User: The target is an SMI1/KNR4 family protein from Saccharibacillus.

Target sequence: MNIPAMIQKLRGYGLVFDPGLTPEEVERVEREYGILFPPDLRALLEAAVPRGEKFPNWRDFSERNKRRIREKLDWPLEALLFDVEYNRYWHADWGDRPSDLNEAKEAASRFYHTNIPKLIPIYGHRYLPETPHETENPVFSVWQADVIPYGEDLKQYFEIEFGGRPYTDLRYENVKPIVFWRELSE

Starting minibinder sequence: MKNEKVKKKLIESFYYKKKVAIIFKKMGLKKLAEKRLEKMKSLIEFFSKYSSSKEKIELFKKLVELVEKL

Computed backbone of the complex, before any changes:
């Protein structure tokens, strides 16, 4: 992916950017939230940081903004737990569902934190998986346990979200098989 | 208060799944669309535990039928 060309394209779509994160700022963000930016997201954020209400403000370390980012990071688990309680959701790999609701939620949470790739918020409820640690991971849209891919990679995602590219250009056979999330999206 | 928050989330989830089911039908992804329709039906069942509105429940059932026919 050509990062300068992508930023130029996004400016043409009407996006406004702040200067990129310094390496020290990236390390501070990763330490603060316990995340590791995938290489292409890191390269993008080091080149320029998009502005907007739906973009995470990675440079703002106020307690209020840290809470907002943690809420976004927690959103996928909270969404799954809602469906565990209110939509009969139970994943095949979680074993037999405990009859007690609190035990069921605890089992789902343990599996989530142990086995499921973290999702890093990029815009609103759009997420980039943290693992595998490589470029061209798909972007997912997350609402409760109803997850769909929203880009085969970051480039396609930005074209769909901001550039007017139709969602129907996305081909499921091209979506990288991200552990748990790809299967959940089906 | 808790019941109203739960009802609101069930309604939001129902309409989101409806939107996704329509998109998947446009793409020819019939099994993925059917999975969302099945989840919509389940959400109607859970919604009925928190609401006595027969009008809303009937509307939701009709919306499922309309998406099934697309």
């Amino acid at each position: 992916m050509n990062i300068p060309a992508m930023i130029q394209k996004l400016r043409g779509y009407g996006l406004v950017f702040d200067p990129g994160l310094t390496p020290e700022e990236v390390e501070r963000v990763e330490r603060e939230y316990g995340i590791l930016f995938p290489p292409d997201l890191r390269a993008l954020l080091e080149a320029a940081v998009p502005r907007g209400e739906k973009f995470p403000n990675w440079r703002d370390f106020s307690e209020r903004n840290k809470r907002r980012i943690r809420e976004k990071l927690d959103w996928p688990l909270e969404a799954l737990l809602f469906d565990v309680e209110y939509n009969r959701y139970w994943h095949a790999d979680w074993g037999d569902r405990p009859s007690d609701l609190n035990e069921a939620k605890e089992a789902a949470s343990r599996f989530y934190h142990t086995n499921i790739p973290k999702l890093i918020p990029i815009y609103g409820h759009r997420y980039l998986p943290e693992t595998p640690h490589e470029t061209e991971n798909p972007v997912f849209s997350v609402w409760q346990a109803d997850v769909i891919p929203y880009g085969e990679d970051l480039k396609q995602y930005f074209e769909i979200e901001f550039g007017g590219r139709p969602y129907t250009d996305l081909r499921y056979e091209n979506v990288k098989p991200i552990v748990f999330w790809r299967e959940l999206s089906e | 208060m808790k019941n109203e928050k739960v009802k609101k989330k069930l309604i939001e989830s129902f309409y989101y799944k409806k939107k996704v089911a329509i998109i998947f039908k446009k793409m020819g992804l019939k099994k993925l669309a059917e999975k969302r329709l099945e989840k919509m039906k389940s959400l109607i069942e859970f919604f009925s535990k928190y609401s006595s509105s027969k009008e809303k429940i009937e509307l939701f059932k009709k919306l499922v039928e309309l998406v099934e026919k697309l």

All structures and binding outcomes here are predictions, with no affinity measurements behind them. How does K9E on the binder fare?

Reply: It underperforms the starting design in silico. K9, in the binder's first helix, rests against target F82, whereas glutamate only grazes target W75. Binder R36 also loses its hydrogen bonds to the backbone of target S185 and E186, so the cost may extend beyond position 9.

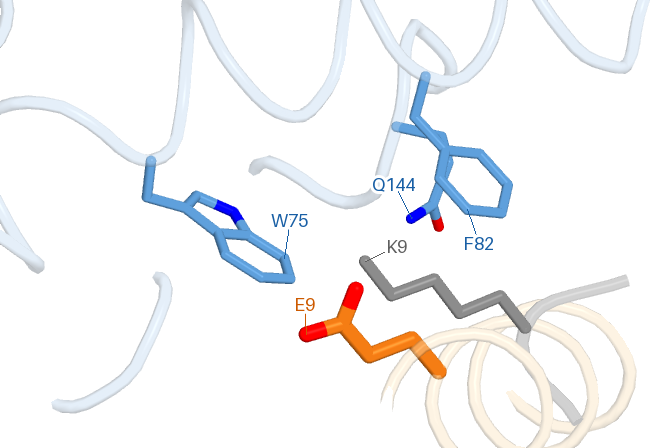
K9E near target W75, F82 and Q144, with the old side chain gray, the new one orange and target residues blue. Here and below, any dashes link polar atoms that lie close in one sampled model; the description keeps to bonds found in a majority of the models.

User: What about V20R, further along that helix?

Reply: V20R is computed to be unfavorable. Valine makes a nonpolar contact with target I148. Arginine still reaches I148 and adds a salt bridge to target D146, plus hydrogen bonds to target S141 and the D146 backbone. These gains do not explain the result, though stripping water from a charged group may cost more than they repay.

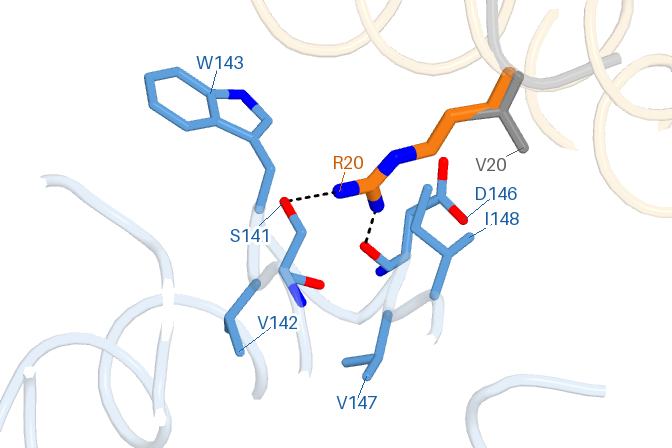
V20R beside target S141, W143, D146 and I148.

User: And I23M/M27N?

Reply: The pair underperforms in silico. Late in the first helix, methionine at 23 keeps isoleucine's contact with target Y167. M27 lies against both Y167 and T168 of the target, but the shorter, polar asparagine retains only T168. Poorer coverage of the aromatic ring is a plausible cause, although neither change is tested alone.

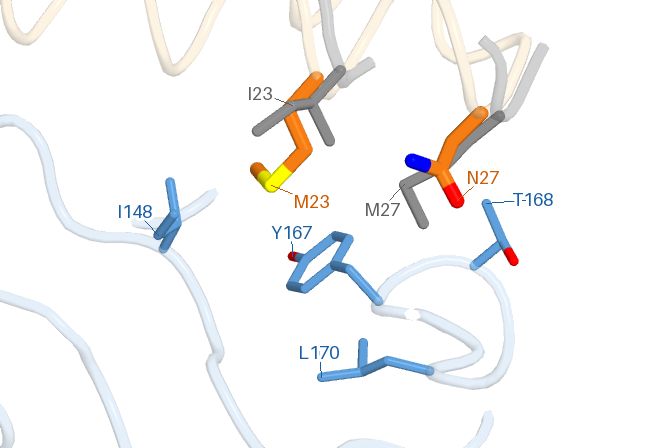
I23M/M27N with target Y167, T168 and L170.

User: What does S13P do?

Reply: It is computed to be about neutral, so the starting sequence remains the best design so far. Serine, in the first helix, only brushes target Q144, while proline sits against both Q144 and F82. Elsewhere, gains such as a salt bridge from binder K39 to target D83 may be offset by losses, including the hydrogen bond from binder S42 to target N87.

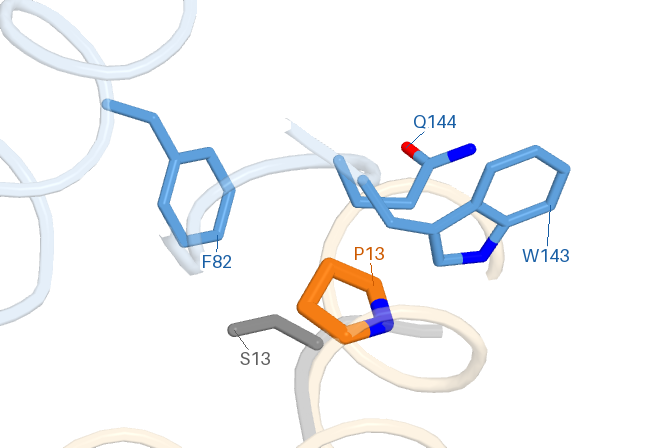
S13P near target F82, W143 and Q144.

User: How does S13H/R36Q compare?

Reply: It underperforms by a wide margin in silico. R36, in the binder's second helix, forms a salt bridge with target D146 and hydrogen bonds to the target backbone at V147, S185 and E186. Glutamine is shorter and uncharged, so it probably cannot sustain that network. However, the variant cannot be placed reliably on the target, and histidine at 13 may share the blame.

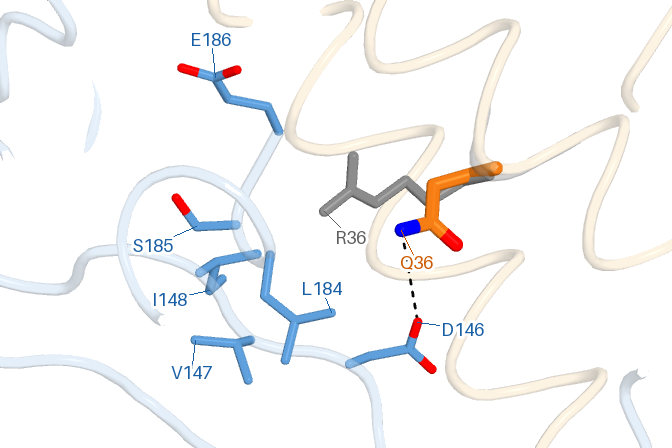
R36Q with target D146, V147, S185 and E186.

User: What happens with Y16V?

Reply: This design outperforms the start in silico and becomes the best design so far. Tyrosine, in the first helix, hydrogen bonds to target S141 and lies against target W143 and D146. Valine keeps only the W143 contact, while binder V20 now meets D146. A compact nonpolar side chain may let the helix seat more comfortably, even at the price of a hydrogen bond.

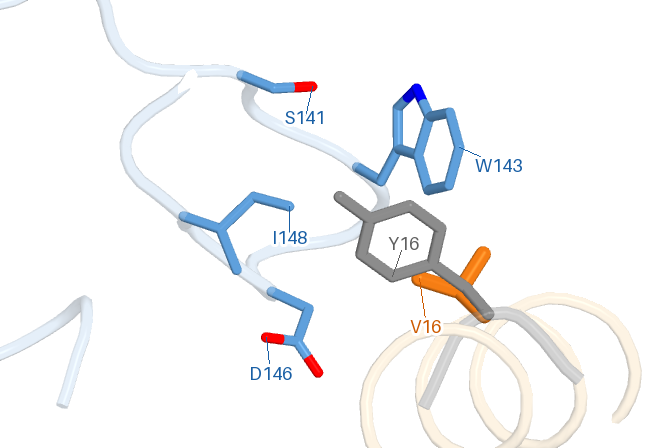
Y16V beside target S141, W143 and D146.

User: With V16 in place, what does K35Y do?

Reply: The change is computed to be unfavorable. K35, in the second helix, runs along target E186 and hydrogen bonds to its backbone. Tyrosine merely skims E186 and target Y89. Although binder K39 gains a hydrogen bond to the backbone of target N87, a flexible, positive side chain seems better suited to position 35 and its acidic neighbor.

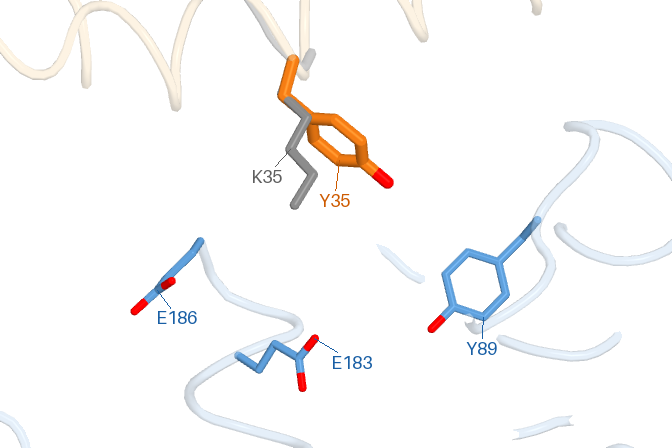
K35Y near target Y89, E183 and E186.

User: And K9I/L43F?

Reply: In silico it is roughly level with the best design so far, and neither change is kept. Isoleucine preserves lysine's contact with target F82 and adds target Q144. In the second helix, leucine at 43 touches target N87, but phenylalanine finds no lasting partner. The changes may cancel, or each may matter little.

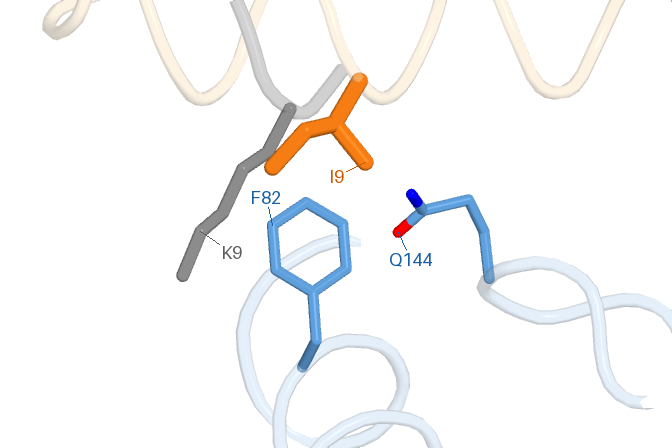
K9I beside target F82 and Q144.

User: What is predicted for F24K/L32M?

Reply: This pair is computed to be strongly unfavorable. F24 in the first helix rests on target I148 and Y172, and L32 in the second meets target Y172 and E186. Putting a charge into this largely nonpolar cluster is the likelier problem, but the changes are not separated, and the modelled binding arrangement is too uncertain to show their new contacts.

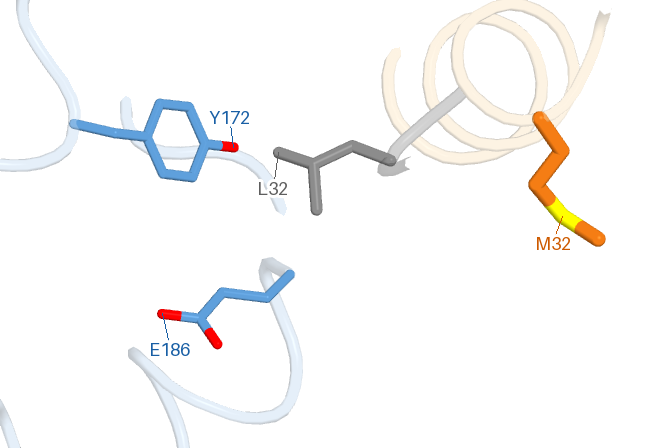
L32M near target Y172 and E186, with the variant overlaid on the earlier design's pose.

User: How about V16L/M27S?

Reply: It underperforms the best design so far in silico. Leucine contacts target W143 just as valine does, while serine at 27 hardly reaches target Y167 and T168, which methionine covers. Together with the design containing M27N, this suggests that position 27 benefits from a long nonpolar side chain, though extra bulk at 16 could also contribute.

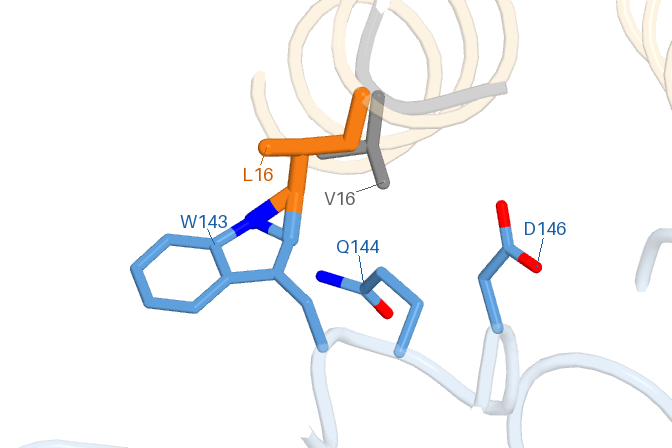
V16L with target W143, Q144 and D146.

User: What does K39R/S42D do in the second helix?

Reply: The combination is computed to be unfavorable. Lysine at 39 only grazes target N87, and arginine forms a salt bridge with target D146. Aspartate at 42 trades serine's hydrogen bond to N87 for a salt bridge with target R88, and binder V20 loses touch with D146. The new charge pairs may not repay those losses and the cost of displacing water.

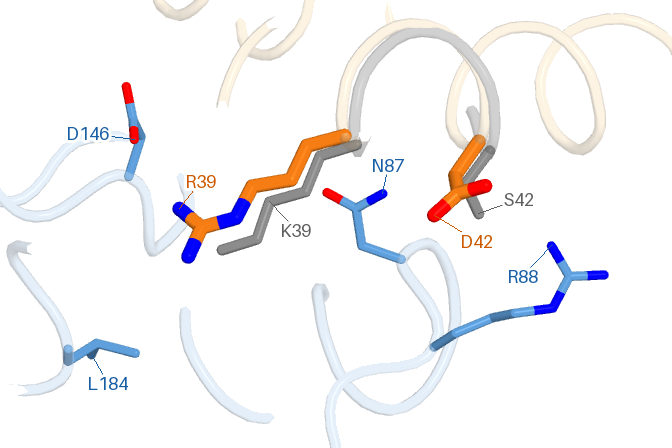
K39R/S42D near target N87, R88 and D146.

User: And F46S?

Reply: F46S outperforms the best design so far in silico and is carried forward with Y16V. Phenylalanine, in the second helix, leans on target Y86. Serine instead hydrogen bonds to the Y86 backbone and to target N87, and binder K2 gains a hydrogen bond to Y86. Some contacts are lost elsewhere, but a small hydroxyl-bearing side chain appears to suit the polar groups at the end of this target helix.

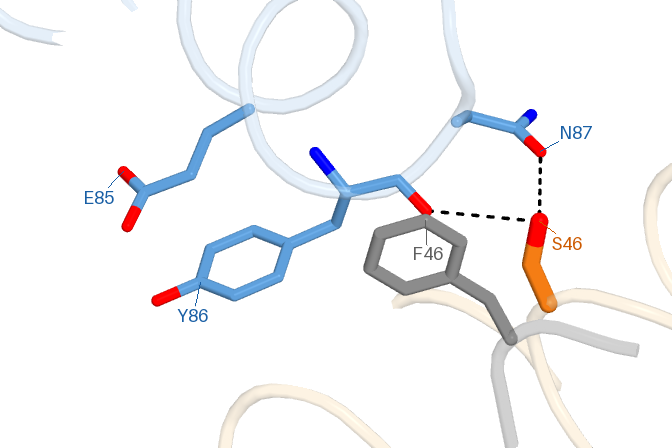
F46S beside target E85, Y86 and N87.

User: How does S13R fare on that background?

Reply: It is computed to be favorable and joins the best design so far. Serine at this stage hydrogen bonds to target D146. Arginine instead forms a salt bridge with target D83, hydrogen bonds to target Q144 and the backbone of target A79, and lies along target F82. Its reach and charge probably let it engage polar and aromatic partners together, as proline cannot.

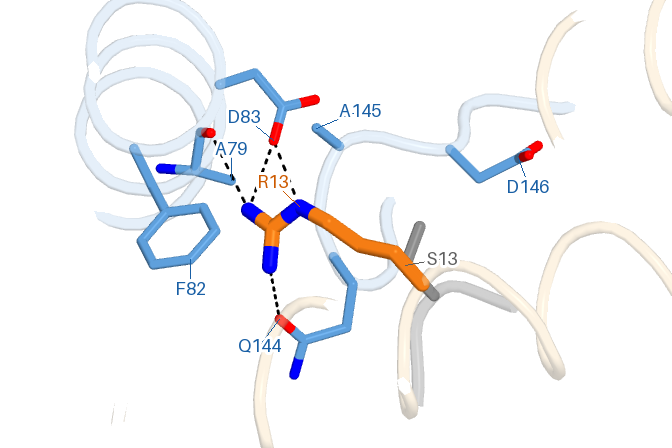
S13R among target A79, F82, D83 and Q144.

User: What about L10I/R36Y?

Reply: The design underperforms severely in silico, and no dependable bound structure emerges. Before the changes, binder L10 contacts target F82, and binder R36 ties target D146 to the nearby backbone. Tyrosine lacks arginine's charge and its spread of hydrogen bond donors. Both designs that replace R36 fall far behind, which suggests it is an anchor, although each carries another change.

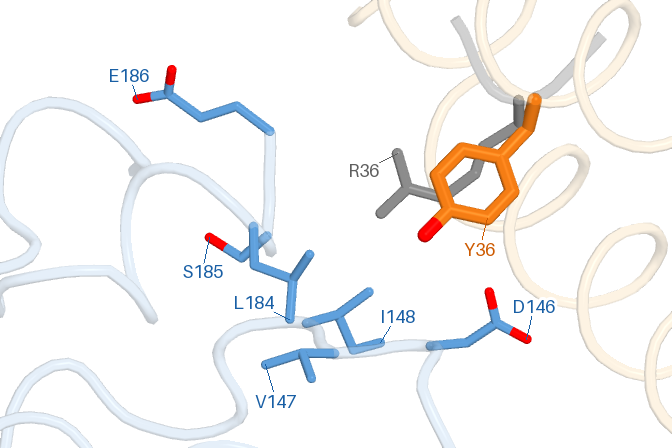
R36Y with target D146, V147, S185 and E186.

User: What comes of K39S/L43Y?

Reply: This pair outperforms the best design so far in silico, and both changes are kept. Tyrosine at 43 retains leucine's contact with target N87 and also meets target D83, forming a hydrogen bond. Lysine at 39 now only skims target L184, and serine has no consistent partner. Since phenylalanine at 43 makes no stable contact, the hydroxyl may matter, but the backgrounds differ and K39S could contribute too.

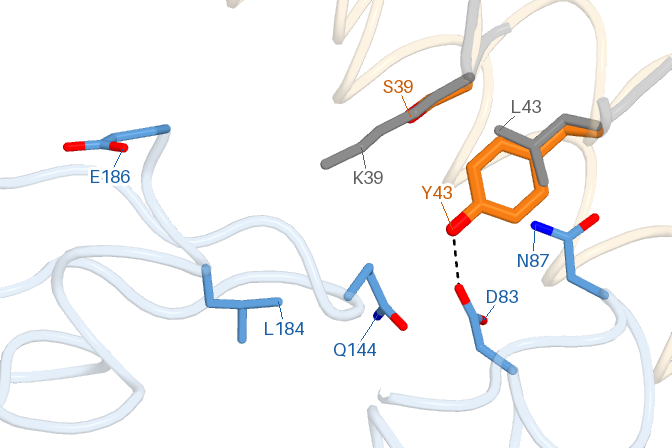
K39S/L43Y near target D83, N87 and L184.

User: And E12S/K17D in the first helix?

Reply: These changes are computed to be unfavorable and are not kept. Serine at 12 hydrogen bonds to target Q144, as glutamate does. Aspartate at 17, however, replaces lysine's salt bridge to target D146 with a like charge close by, and binder R36 loses its hydrogen bond to the backbone of target E186. Repulsion is the likely cause, though K17D is not tested alone.

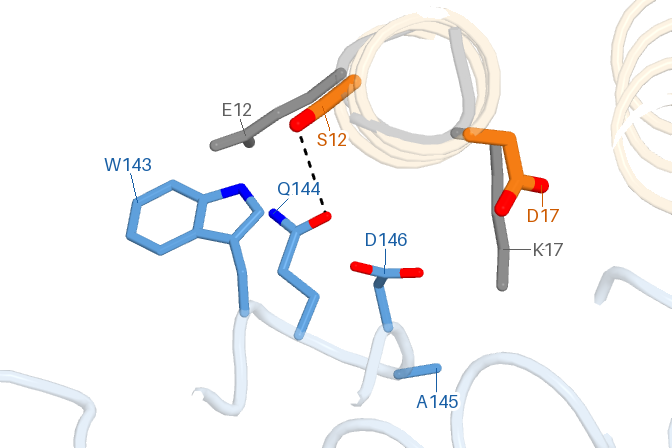
E12S/K17D beside target Q144, A145 and D146.

User: Which design is best overall?

Reply: The design carrying S13R/Y16V/K39S/L43Y/F46S, which far outperforms the start in silico and has a confidently predicted interface.

Its sequence: MKNEKVKKKLIERFYVKKKVAIIFKKMGLKKLAEKRLESMKSYIESFSKYSSSKEKIELFKKLVELVEKL

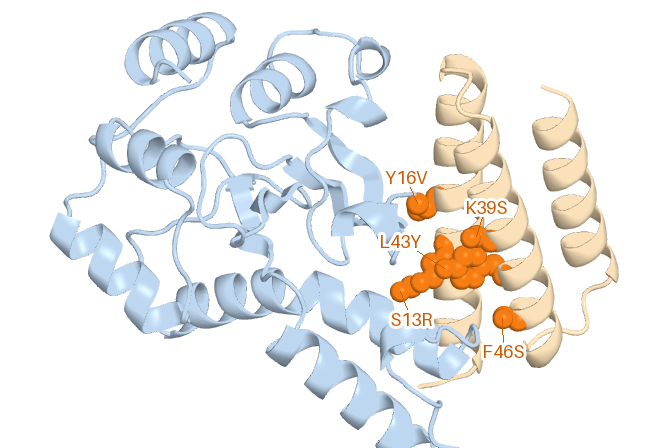
The whole final complex, with the target pale blue, the binder pale orange and side chains that differ from the start as orange spheres.

User: What does this target want from a binder?

Reply: The predictions favor positive side chains aimed at the target's aspartates: binder R13 at D83, and binder K17 and R36 at D146, with R36 also holding the target backbone. Lysine at binder position 35 suits target E186.

They also favor nonpolar coverage of the target's aromatic patches. Binder V6, L10 and K9, presumably through its hydrocarbon stem, meet target F82, and a compact valine at 16 meets target W143. Binder I23, F24, M27 and L32 cover the surface around target I148, Y167 and Y172. Along the second helix, the hydroxyl-bearing S42, Y43 and S46 supply hydrogen bonds around target D83, Y86 and N87.

The predictions argue against negative charge at binder positions 9 and 17, positive charge at 20 and 24, short polar residues at 27, and replacing R36, although several of these lessons rest on paired changes. An added salt bridge is not enough in itself: V20R and K39R/S42D both make new charge pairs, yet are computed to be unfavorable.